# Editing a minibinder against 2-polyprenyl-6-hydroxyphenol methylase

The target is 2-polyprenyl-6-hydroxyphenol methylase from Pseudomonadota, possibly just one domain of it. Its site combines an exposed strand edge with neighbouring helices and loops.

Target sequence: MTATDFDKLAKIYDAEKTSPWNDLYERPNSIELMGDVKGLTVLDAGCGGGKHCADLLAKGANVHGFDMSEKMLAFAEEALGDRVSLKKANLAEPLPYEDTQFDRILCALALHYVEHWQTPLSEFHRLLKPGGEVVISTHHPFMDHELAGGENYFAHTLIEDSWDKPDGTLYVRYWRRPLTQMFEEIKAAGLQIDRIKEPMPLPETEAQFPNAYKKLTTQPRFIFLVLKKPN

Starting minibinder, 76 residues: MSPDDMTPEDVEELAREAFSGDEPPSWVVVMKLPGDEKKYAVQMTDSQLDDFDVDHPNVEVLDPNDAFDLEDVDFD

Computed backbone of the complex, before any changes:
Amino acid sequence: MTATDFDKLAKIYDAEKTSPWNDLYERPNSIELMGDVKGLTVLDAGCGGGKHCADLLAKGANVHGFDMSEKMLAFAEEALGDRVSLKKANLAEPLPYEDTQFDRILCALALHYVEHWQTPLSEFHRLLKPGGEVVISTHHPFMDHELAGGENYFAHTLIEDSWDKPDGTLYVRYWRRPLTQMFEEIKAAGLQIDRIKEPMPLPETEAQFPNAYKKLTTQPRFIFLVLKKPN
Amino acid sequence: MSPDDMTPEDVEELAREAFSGDEPPSWVVVMKLPGDEKKYAVQMTDSQLDDFDVDHPNVEVLDPNDAFDLEDVDFD
Repeated sequence: MTATDFDKLAKIYDAEKTSPWNDLYERPNSIELMGDVKGLTVLDAGCGGGKHCADLLAKGANVHGFDMSEKMLAFAEEALGDRVSLKKANLAEPLPYEDTQFDRILCALALHYVEHWQTPLSEFHRLLKPGGEVVISTHHPFMDHELAGGENYFAHTLIEDSWDKPDGTLYVRYWRRPLTQMFEEIKAAGLQIDRIKEPMPLPETEAQFPNAYKKLTTQPRFIFLVLKKPN
Repeated sequence: MSPDDMTPEDVEELAREAFSGDEPPSWVVVMKLPGDEKKYAVQMTDSQLDDFDVDHPNVEVLDPNDAFDLEDVDFD
């Protein structure tokens, strides 16, 4: 990656530019669900540019992260340096960590890109200490059902969709599945569902980003799961 | 690759290519095409991004979650 390419991409992750979907909705809620992590060893599975890692560090955790994008990891390294342990890894493959290495795992907005959750969930089970927890945020099945045109909610299918809007077209690709399939895959991996949350954005979102606030408070967008490895 | 040389059909093909490989896409790239007032957003892999003119004034690179609000995307 050239210096010019890095400089352009660095503007995306500028700390001064607020993303309502990430900064005022997903990240505050997933970090809240991670609970008190001071002194704990935690994994950010699919860490991207490291914003969740930074919040976990600020809460006093010993933080590890992985992502498969070398460009994303370069941003995380630039922002966090030696304060985190970063690796290149694919969520859909065996992960380069030891059995029972982590007290908690966060997997934010990554699992909807994975066709079969069995592998990542089984790896999370392997990586967690007994009694450890995984916080997951992912696409809400009702959102994915709507995006698939309201057809056959119970299907496990790849959405390759063009979302035509008056102002443009969005090409997206991810896997949708019904709630039952999510729960069956969780159970098959040996994890227990502790909590299911459909949280609201932070209240300041209304004044700052009224369009995003309306969408986030009236339509199911993300679902949050807290899973537990038995003692 | 540059938006100056693309049609909407080229964007759709680029999107299909990102979904057909072993490398999952990690980026959303938003662009305006010549003679078209609409915005086009596509997921890209790191490899595709390396081959794309991300410095172009009609190109913005986003976190995937921000693609839900294309109306809020501004170009330089």

Every structure and effect on binding here is computed by a prediction model, not measured. Each variant is made from the parent, the best design so far. Edited residues belong to the binder, and the partners they touch belong to the target.

## Gln43Met + Asp63Asn

Binder Gln43 rests on target Val172 and hydrogen-bonds to the Arg173 backbone, while Asp63 grazes Ile12 and Tyr13. What do methionine and asparagine do here?

Predicted affinity is about unchanged, and the parent stays. Met43 lies against Tyr113 and Asn63 remains peripheral, so one contact may simply offset another.

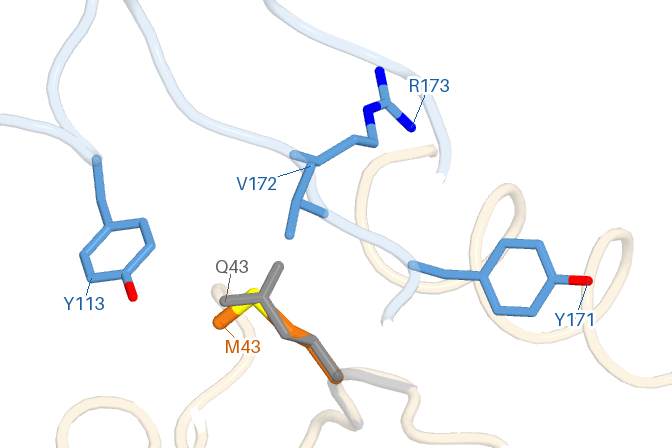
Gln43Met, old side chain gray and new orange, with target Tyr113, Val172 and Arg173 in blue. These views use one predicted model apiece and draw its polar contacts as dashes; the text counts only contacts that most of the models share.

## Lys39Gln + Asp63Gly + Asn65Asp + Asp66Glu

Lys39 pairs its backbone with target Asp167 and Thr169. Asp63 only brushes Ile12 and Tyr13, as Asn65 and Asp66 do the area around Asn22. How does this combination fare?

It scores above the parent and replaces it. In a shifted pose, Gln39 keeps the pairing, Asp65 meets Leu109 and hydrogen-bonds to His112 and Tyr113, and Glu66 touches Ser19. Flexible Gly63 may help the loop settle in.

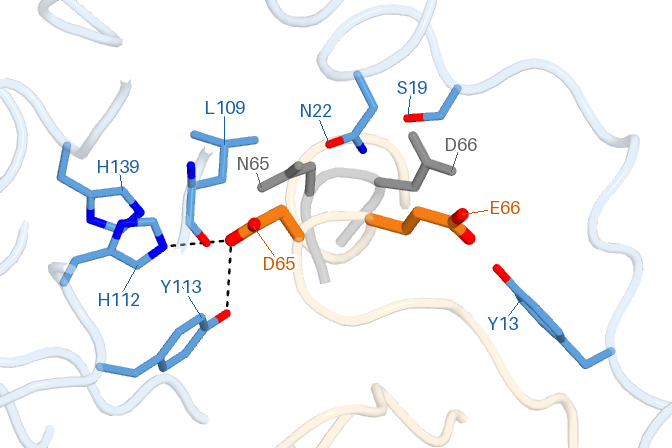
Asn65Asp and Asp66Glu with target Ser19, Leu109, His112 and Tyr113.

## Glu12Met + Asp22Asn + Tyr40Phe

Glu12 leans on target Tyr171 and Tyr40 on Thr169. Asp22 bonds through its backbone to Asn90, near the like-charged Glu93. Does a less polar set help?

Predicted affinity decreases sharply. The binder moves, Asn22 meets Leu109, and neither Met12 nor Phe40 finds a lasting partner. Binder Gln39 loses its bond to Asp167, suggesting disturbed strand pairing.

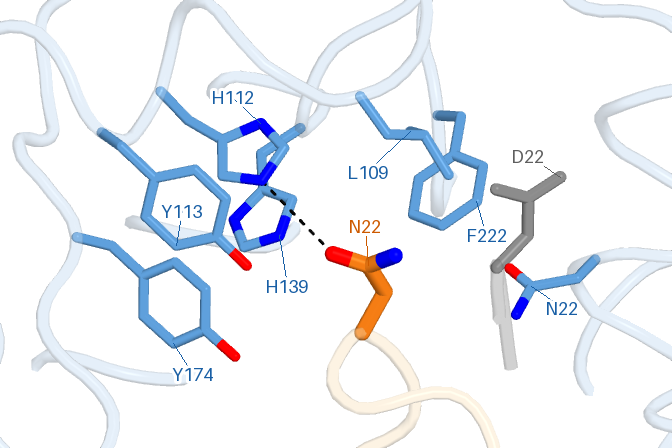
Asp22Asn, with the old binder laid onto the new pose, near target Leu109, His112 and Tyr113.

## Asp55Glu + Asp65Arg

Asp55 forms a salt bridge with target Lys8, and Asp65 engages Leu109, His112 and Tyr113. What if the first grows longer and the second turns positive?

The variant is predicted to bind worse. Glu55 touches Lys8 without the bridge, and Arg65 turns to Ser19, leaving binder Glu66 to meet Leu109 and His112. Arginine may be too large for the spot aspartate fills.

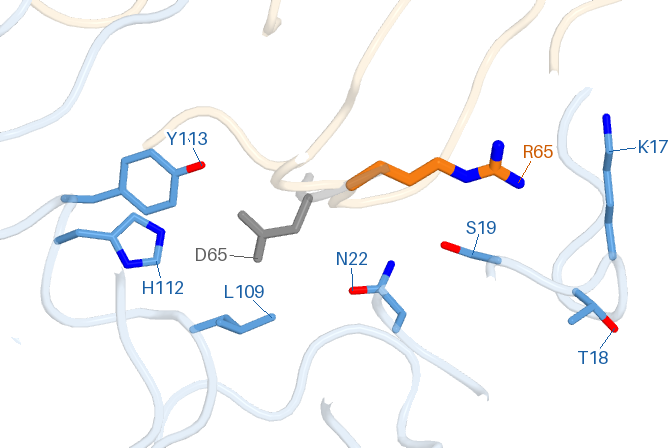
Asp65Arg with target Ser19, Leu109, His112 and Tyr113.

## Asp22Leu + Asp46Ala + Glu71Leu

Asp22 contacts target Asn90, Glu71 pairs with Lys215, and Asp46 hydrogen-bonds to Ser69 and the backbone of Glu70 and Lys71. Can nonpolar residues replace these acids?

The result scores far below the parent, with no reliable placement of the binder. Asp46 appears to cap the start of a target helix, where free backbone NH groups welcome a carboxylate. Alanine cannot do that, though the other edits may contribute.

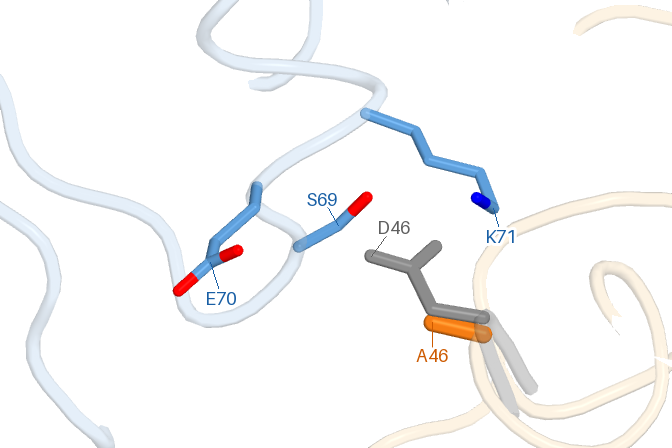
Asp46Ala, laid onto the parent's pose, with target Ser69, Glu70 and Lys71.

## Ser26Gly + Lys38Gln + Gln39Lys + Pro64Ala

Ser26 skims target Met72, Lys38 lies on Asp167 and Gly168, and Gln39 pairs with Asp167 and Thr169. Pro64 touches Met72 and bonds through its backbone to Tyr113. What follows from changing all four?

The edits are predicted to diminish binding. The pose moves: Gln38 hydrogen-bonds to Thr169, Lys39 loses the Asp167 pairing, and Ala64 goes to Ile12. The lost backbone bonds may outweigh the gains.

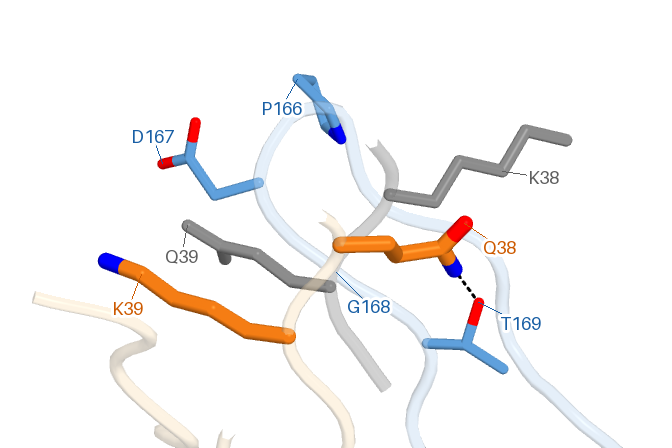
Gln39Lys and Lys38Gln with target Asp167, Gly168 and Thr169.

## Ala41Thr + Asp55Gln

Ala41 pairs its backbone with target Thr169 and Tyr171 and touches Leu170, while Asp55 bridges to Lys8. How do a branched residue and a neutral amide compare?

By the score they are far inferior. The binder shifts, and neither new residue keeps a steady contact. Crowding at the paired strand or the lost charge could be responsible.

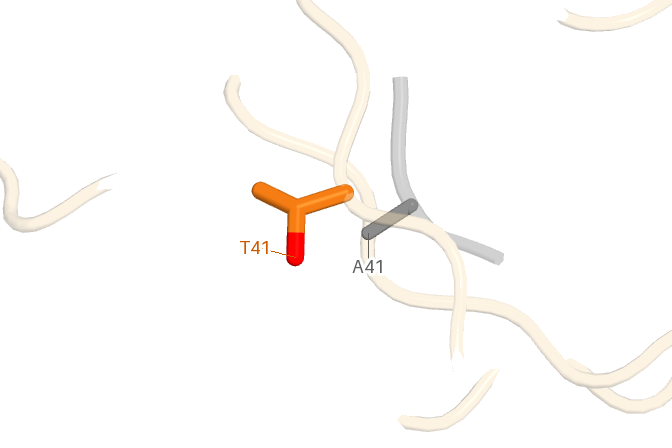
Ala41Thr, with the old binder laid onto the new pose and no target residue close enough to draw.

## Glu66Arg + Ala67Ser + Glu71Thr

Glu66 touches target Ser19, Ala67 sits on Leu170, and Glu71 pairs with Lys215. Does a less acidic loop suit the site?

Predicted affinity decreases greatly. In the altered pose, Arg66 bridges to target Asp67, binder Ser67 leaves Leu170, and Thr71 meets Leu147 and Trp163. These new contacts apparently fail to repay what the rearrangement costs.

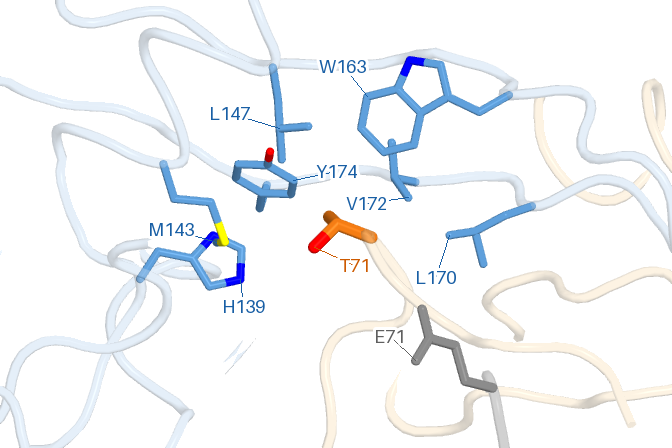
Glu71Thr, with the old binder laid onto the new pose, near target Leu147 and Trp163.

## Lys38Tyr + Glu60Tyr

Lys38 lies against target Asp167 and Gly168, and Glu60 forms a salt bridge with Lys17. What happens with tyrosine at both positions?

The pair is predicted to boost binding and is carried forward. Tyr38 covers the same turn and adds hydrogen bonds to Thr169 and the Gly168 backbone, whereas Tyr60 merely grazes Ile12. Tyr38 seems the likelier contributor, though it is not tested alone.

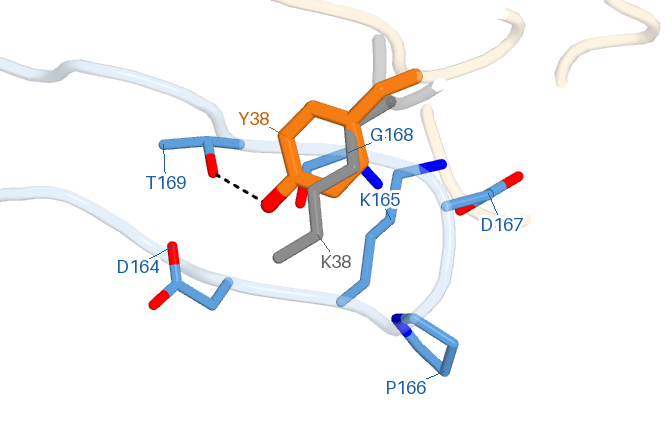
Lys38Tyr with target Asp167, Gly168 and Thr169.

## Tyr38Lys + Leu70Phe

Tyr38 holds the target turn from Asp167 to Thr169, while Leu70 hardly reaches Lys165 and Leu170. Can the aromatic ring move from one position to the other?

This variant is predicted to bind much worse. The pose shifts and Phe70 spreads over the turn, but Lys38 makes only glancing contact. Losing tyrosine's packing and hydrogen bonds is a plausible cause.

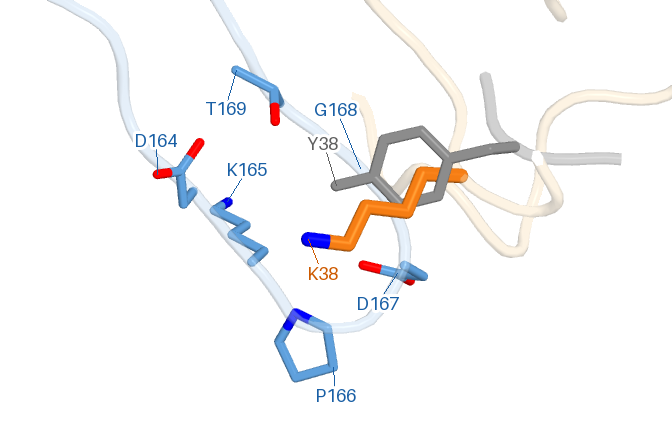
Tyr38Lys with target Lys165, Asp167, Gly168 and Thr169.

## Pro64Ile + Asp65Asn + Leu70Phe

Pro64 bonds through its backbone to target Tyr113, Asp65 contacts Asn22, Leu109 and Tyr113, and Leu70 skims Lys165 and Leu170. How does phenylalanine fare in this company?

Predicted affinity increases, and this becomes the parent. With the pose adjusted, Ile64 adds side-chain packing against Tyr113, and Asn65 bonds to the Gly46 backbone beside Leu109 and Ala110. Phe70 covers Lys165 and Asp167 through Leu170, now with binder Tyr38 retained. Fuller packing probably helps, but no single edit can take the credit.

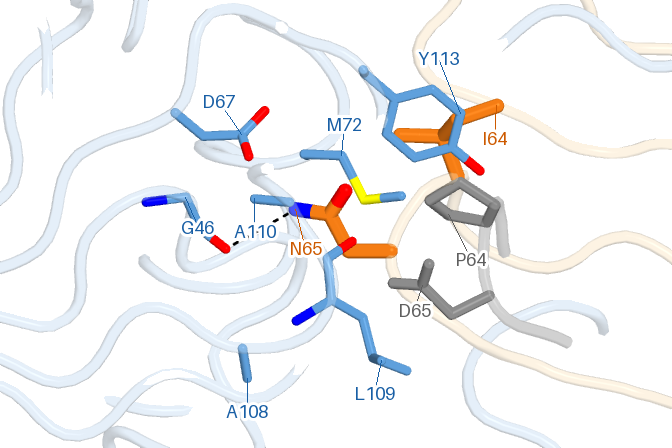
Asp65Asn and Pro64Ile with target Gly46, Leu109, Ala110 and Tyr113.

## Asp55Glu + Phe75Leu

Asp55 rests on target Lys8, and Phe75 just brushes Lys17. Do conservative edits matter here?

The variant scores below the parent. Glu55 still touches Lys8, Leu75 has no stable partner, and binder Glu66 loses a salt bridge to Lys51. The local contacts do not clearly explain the decline.

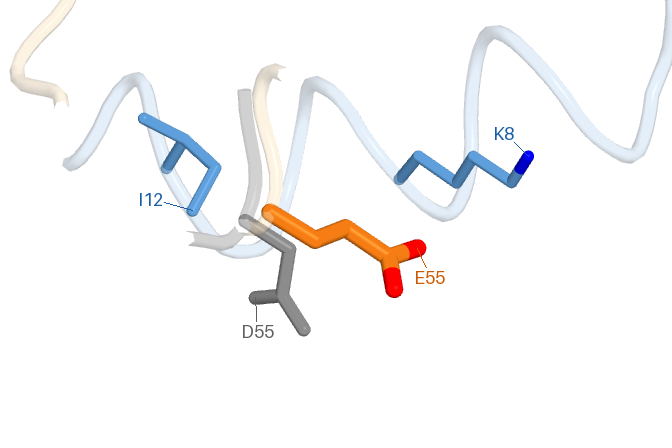
Asp55Glu with target Lys8 and Ile12.

## Tyr38Phe + Glu66Ile + Asp72Asn

Tyr38 hydrogen-bonds to target Gly168 and Thr169, Glu66 touches Tyr13 and Asn22 and bridges to Lys51, and Asp72 sits on Pro20. What does removing a hydroxyl and two charges do?

It is predicted to diminish binding greatly. Phe38 stays on the turn, Ile66 touches Ser19 and Asn22, and Asn72 keeps Pro20. The hydrogen bonds and salt bridge are gone, suggesting that packing alone is insufficient.

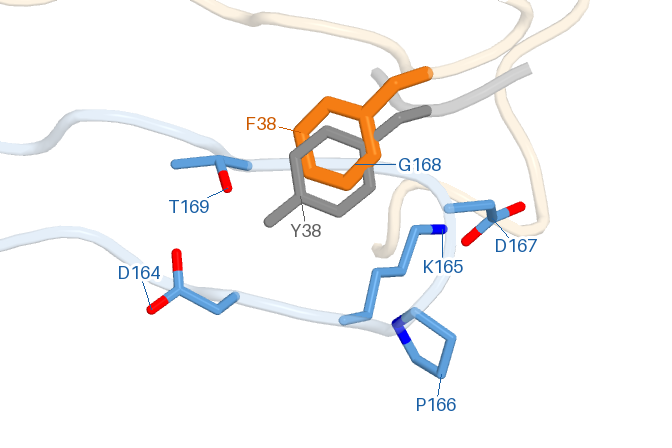
Tyr38Phe with target Asp167, Gly168 and Thr169.

## Asp46Ala + Phe68Ala + Phe70Tyr

Asp46 bonds to target Ser69 through Lys71, Phe68 touches Leu170, and Phe70 covers the turn around Gly168. What comes of trimming the first two and adding a hydroxyl to the third?

The variant is far inferior by the score, and the model finds no trustworthy pose. Loss of the apparent helix cap is again a suspect, alongside lost aromatic packing.

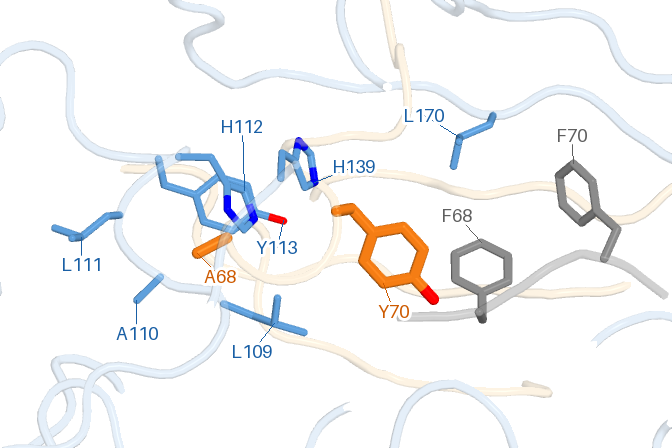
Phe70Tyr and Phe68Ala, laid onto the parent's pose, with target Leu109, Tyr113 and Leu170.

## Phe19Glu + Val59Ala + Glu71Ala + Asp72Ala

Phe19 lies across target Glu160 and Tyr171 through Arg173, and Val59 grazes Ile12. Glu71 bridges to Lys215 but sits near the like-charged Asp167, and Asp72 touches Pro20. How do an acid and three alanines perform?

They score far below the parent. The binder shifts, Ala71 makes only faint contact, and the other three have no steady partners. Putting a charge where a ring packs is probably costly, as may be losing the bridge.

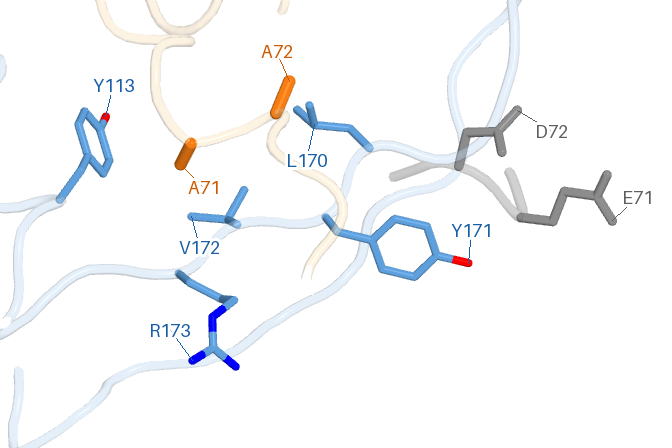
Glu71Ala and Asp72Ala, with the old binder laid onto the new pose, near target Tyr113 and Val172.

## Gln39Tyr + Ala41Thr + Asn65Met

Gln39 and Ala41 pair with the target backbone at Asp167, Thr169 and Tyr171, while Asn65 bonds to Gly46. Is there room for larger side chains?

Predicted affinity decreases steeply. The pairing survives, but Met65 touches Gly46 and Leu109 without a hydrogen bond, and binder Tyr38 loses its bonds to the turn. Added bulk may disturb these polar contacts.

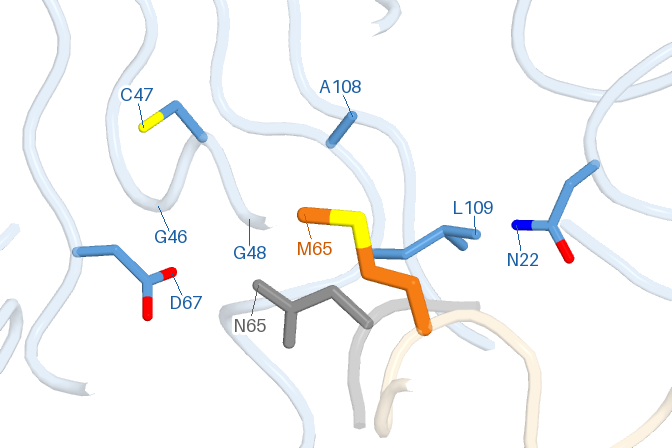
Asn65Met with target Gly46, Ala108 and Leu109.

## Asp46Glu + Asn65Ser

Asp46 hydrogen-bonds to target Ser69, Glu70 and Lys71, and Asn65 to the Gly46 backbone. Can polar residues of different lengths stand in?

The variant is predicted to bind far worse and has no dependable pose. Since glutamate keeps the charge, exact reach may matter at position 46, although the shorter Ser65 could also be responsible.

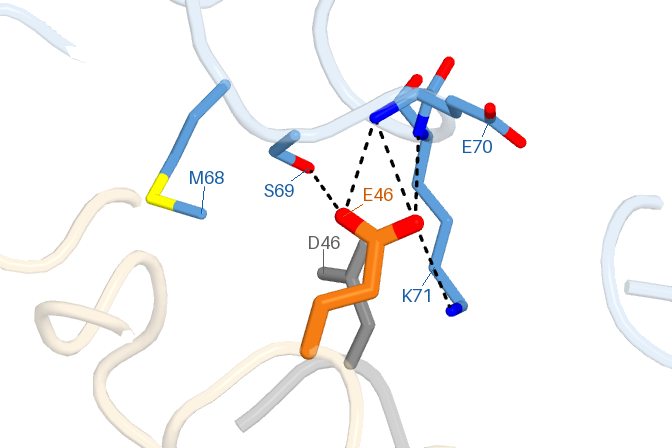
Asp46Glu with target Ser69, Glu70 and Lys71.

## Leu49Ile + Ile64Leu + Phe75Asn

Leu49 touches target Leu9, Ile64 lies on Tyr113, and Phe75 skims Lys17. What do altered branching and a more polar tail bring?

The result is inferior by the score. The edited residues keep their partners, so their contacts offer little explanation. Elsewhere, binder Asp69 leaves Trp21 and Glu71 loses its bridge to Lys215.

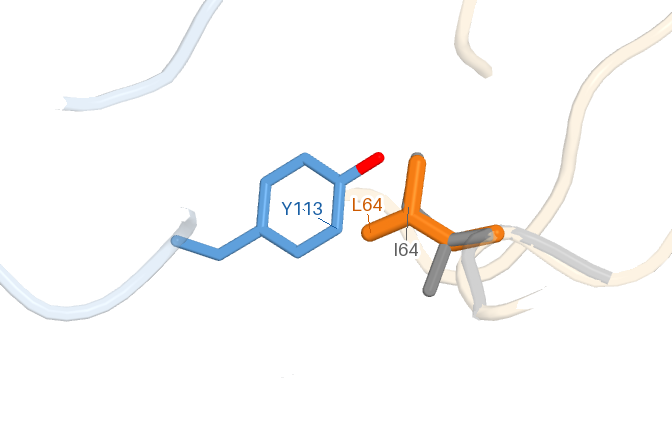
Ile64Leu with target Tyr113.

## The resulting design

The best design is the Pro64Ile + Asp65Asn + Leu70Phe variant, which scores far above the start. Overall it carries Lys38Tyr + Lys39Gln + Glu60Tyr + Asp63Gly + Pro64Ile + Asp66Glu + Leu70Phe, with position 65 back at asparagine, and its interface is confidently predicted.

Final sequence: MSPDDMTPEDVEELAREAFSGDEPPSWVVVMKLPGDEYQYAVQMTDSQLDDFDVDHPNVYVLGINEAFDFEDVDFD

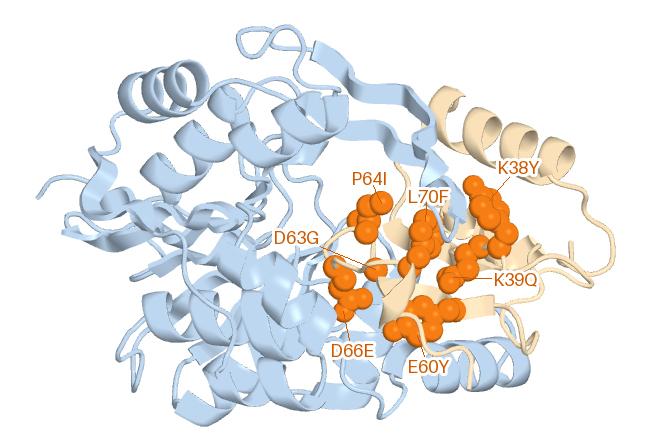
The final complex, target pale blue and binder pale orange, with side chains that differ from the start as orange spheres.

## What this target wants from a binder

Because the edits come in groups, preferences at single positions are inferences. The predictions favor a binder strand that pairs through positions 39 and 41 with target Asp167, Thr169 and Tyr171, with a small alanine at 41. Around it they favor aromatic binder residues: Phe19 on the target strand, Phe68 on Leu170, and Phe70 on the turn together with a hydrogen-bonding Tyr38.

They also favor a short acid, Asp46, at the target helix beginning near Ser69, since every variant that replaces it loses a reliable pose. Binder Trp27, Leu49 and Val61 supply nonpolar contact around target Leu9. In the binder's long loop, the preferred set is nonpolar Ile64 against Tyr113, a compact polar Asn65 beside Gly46, and acids at 66, 69 and 71 facing Lys51 and Lys215.

The predictions disfavor variants with threonine at 41, a charge at 19, long side chains at 65, or replacements for Asp55. Even edits that look conservative deserve caution where they remove a hydroxyl or change the reach of a hydrogen-bonding group.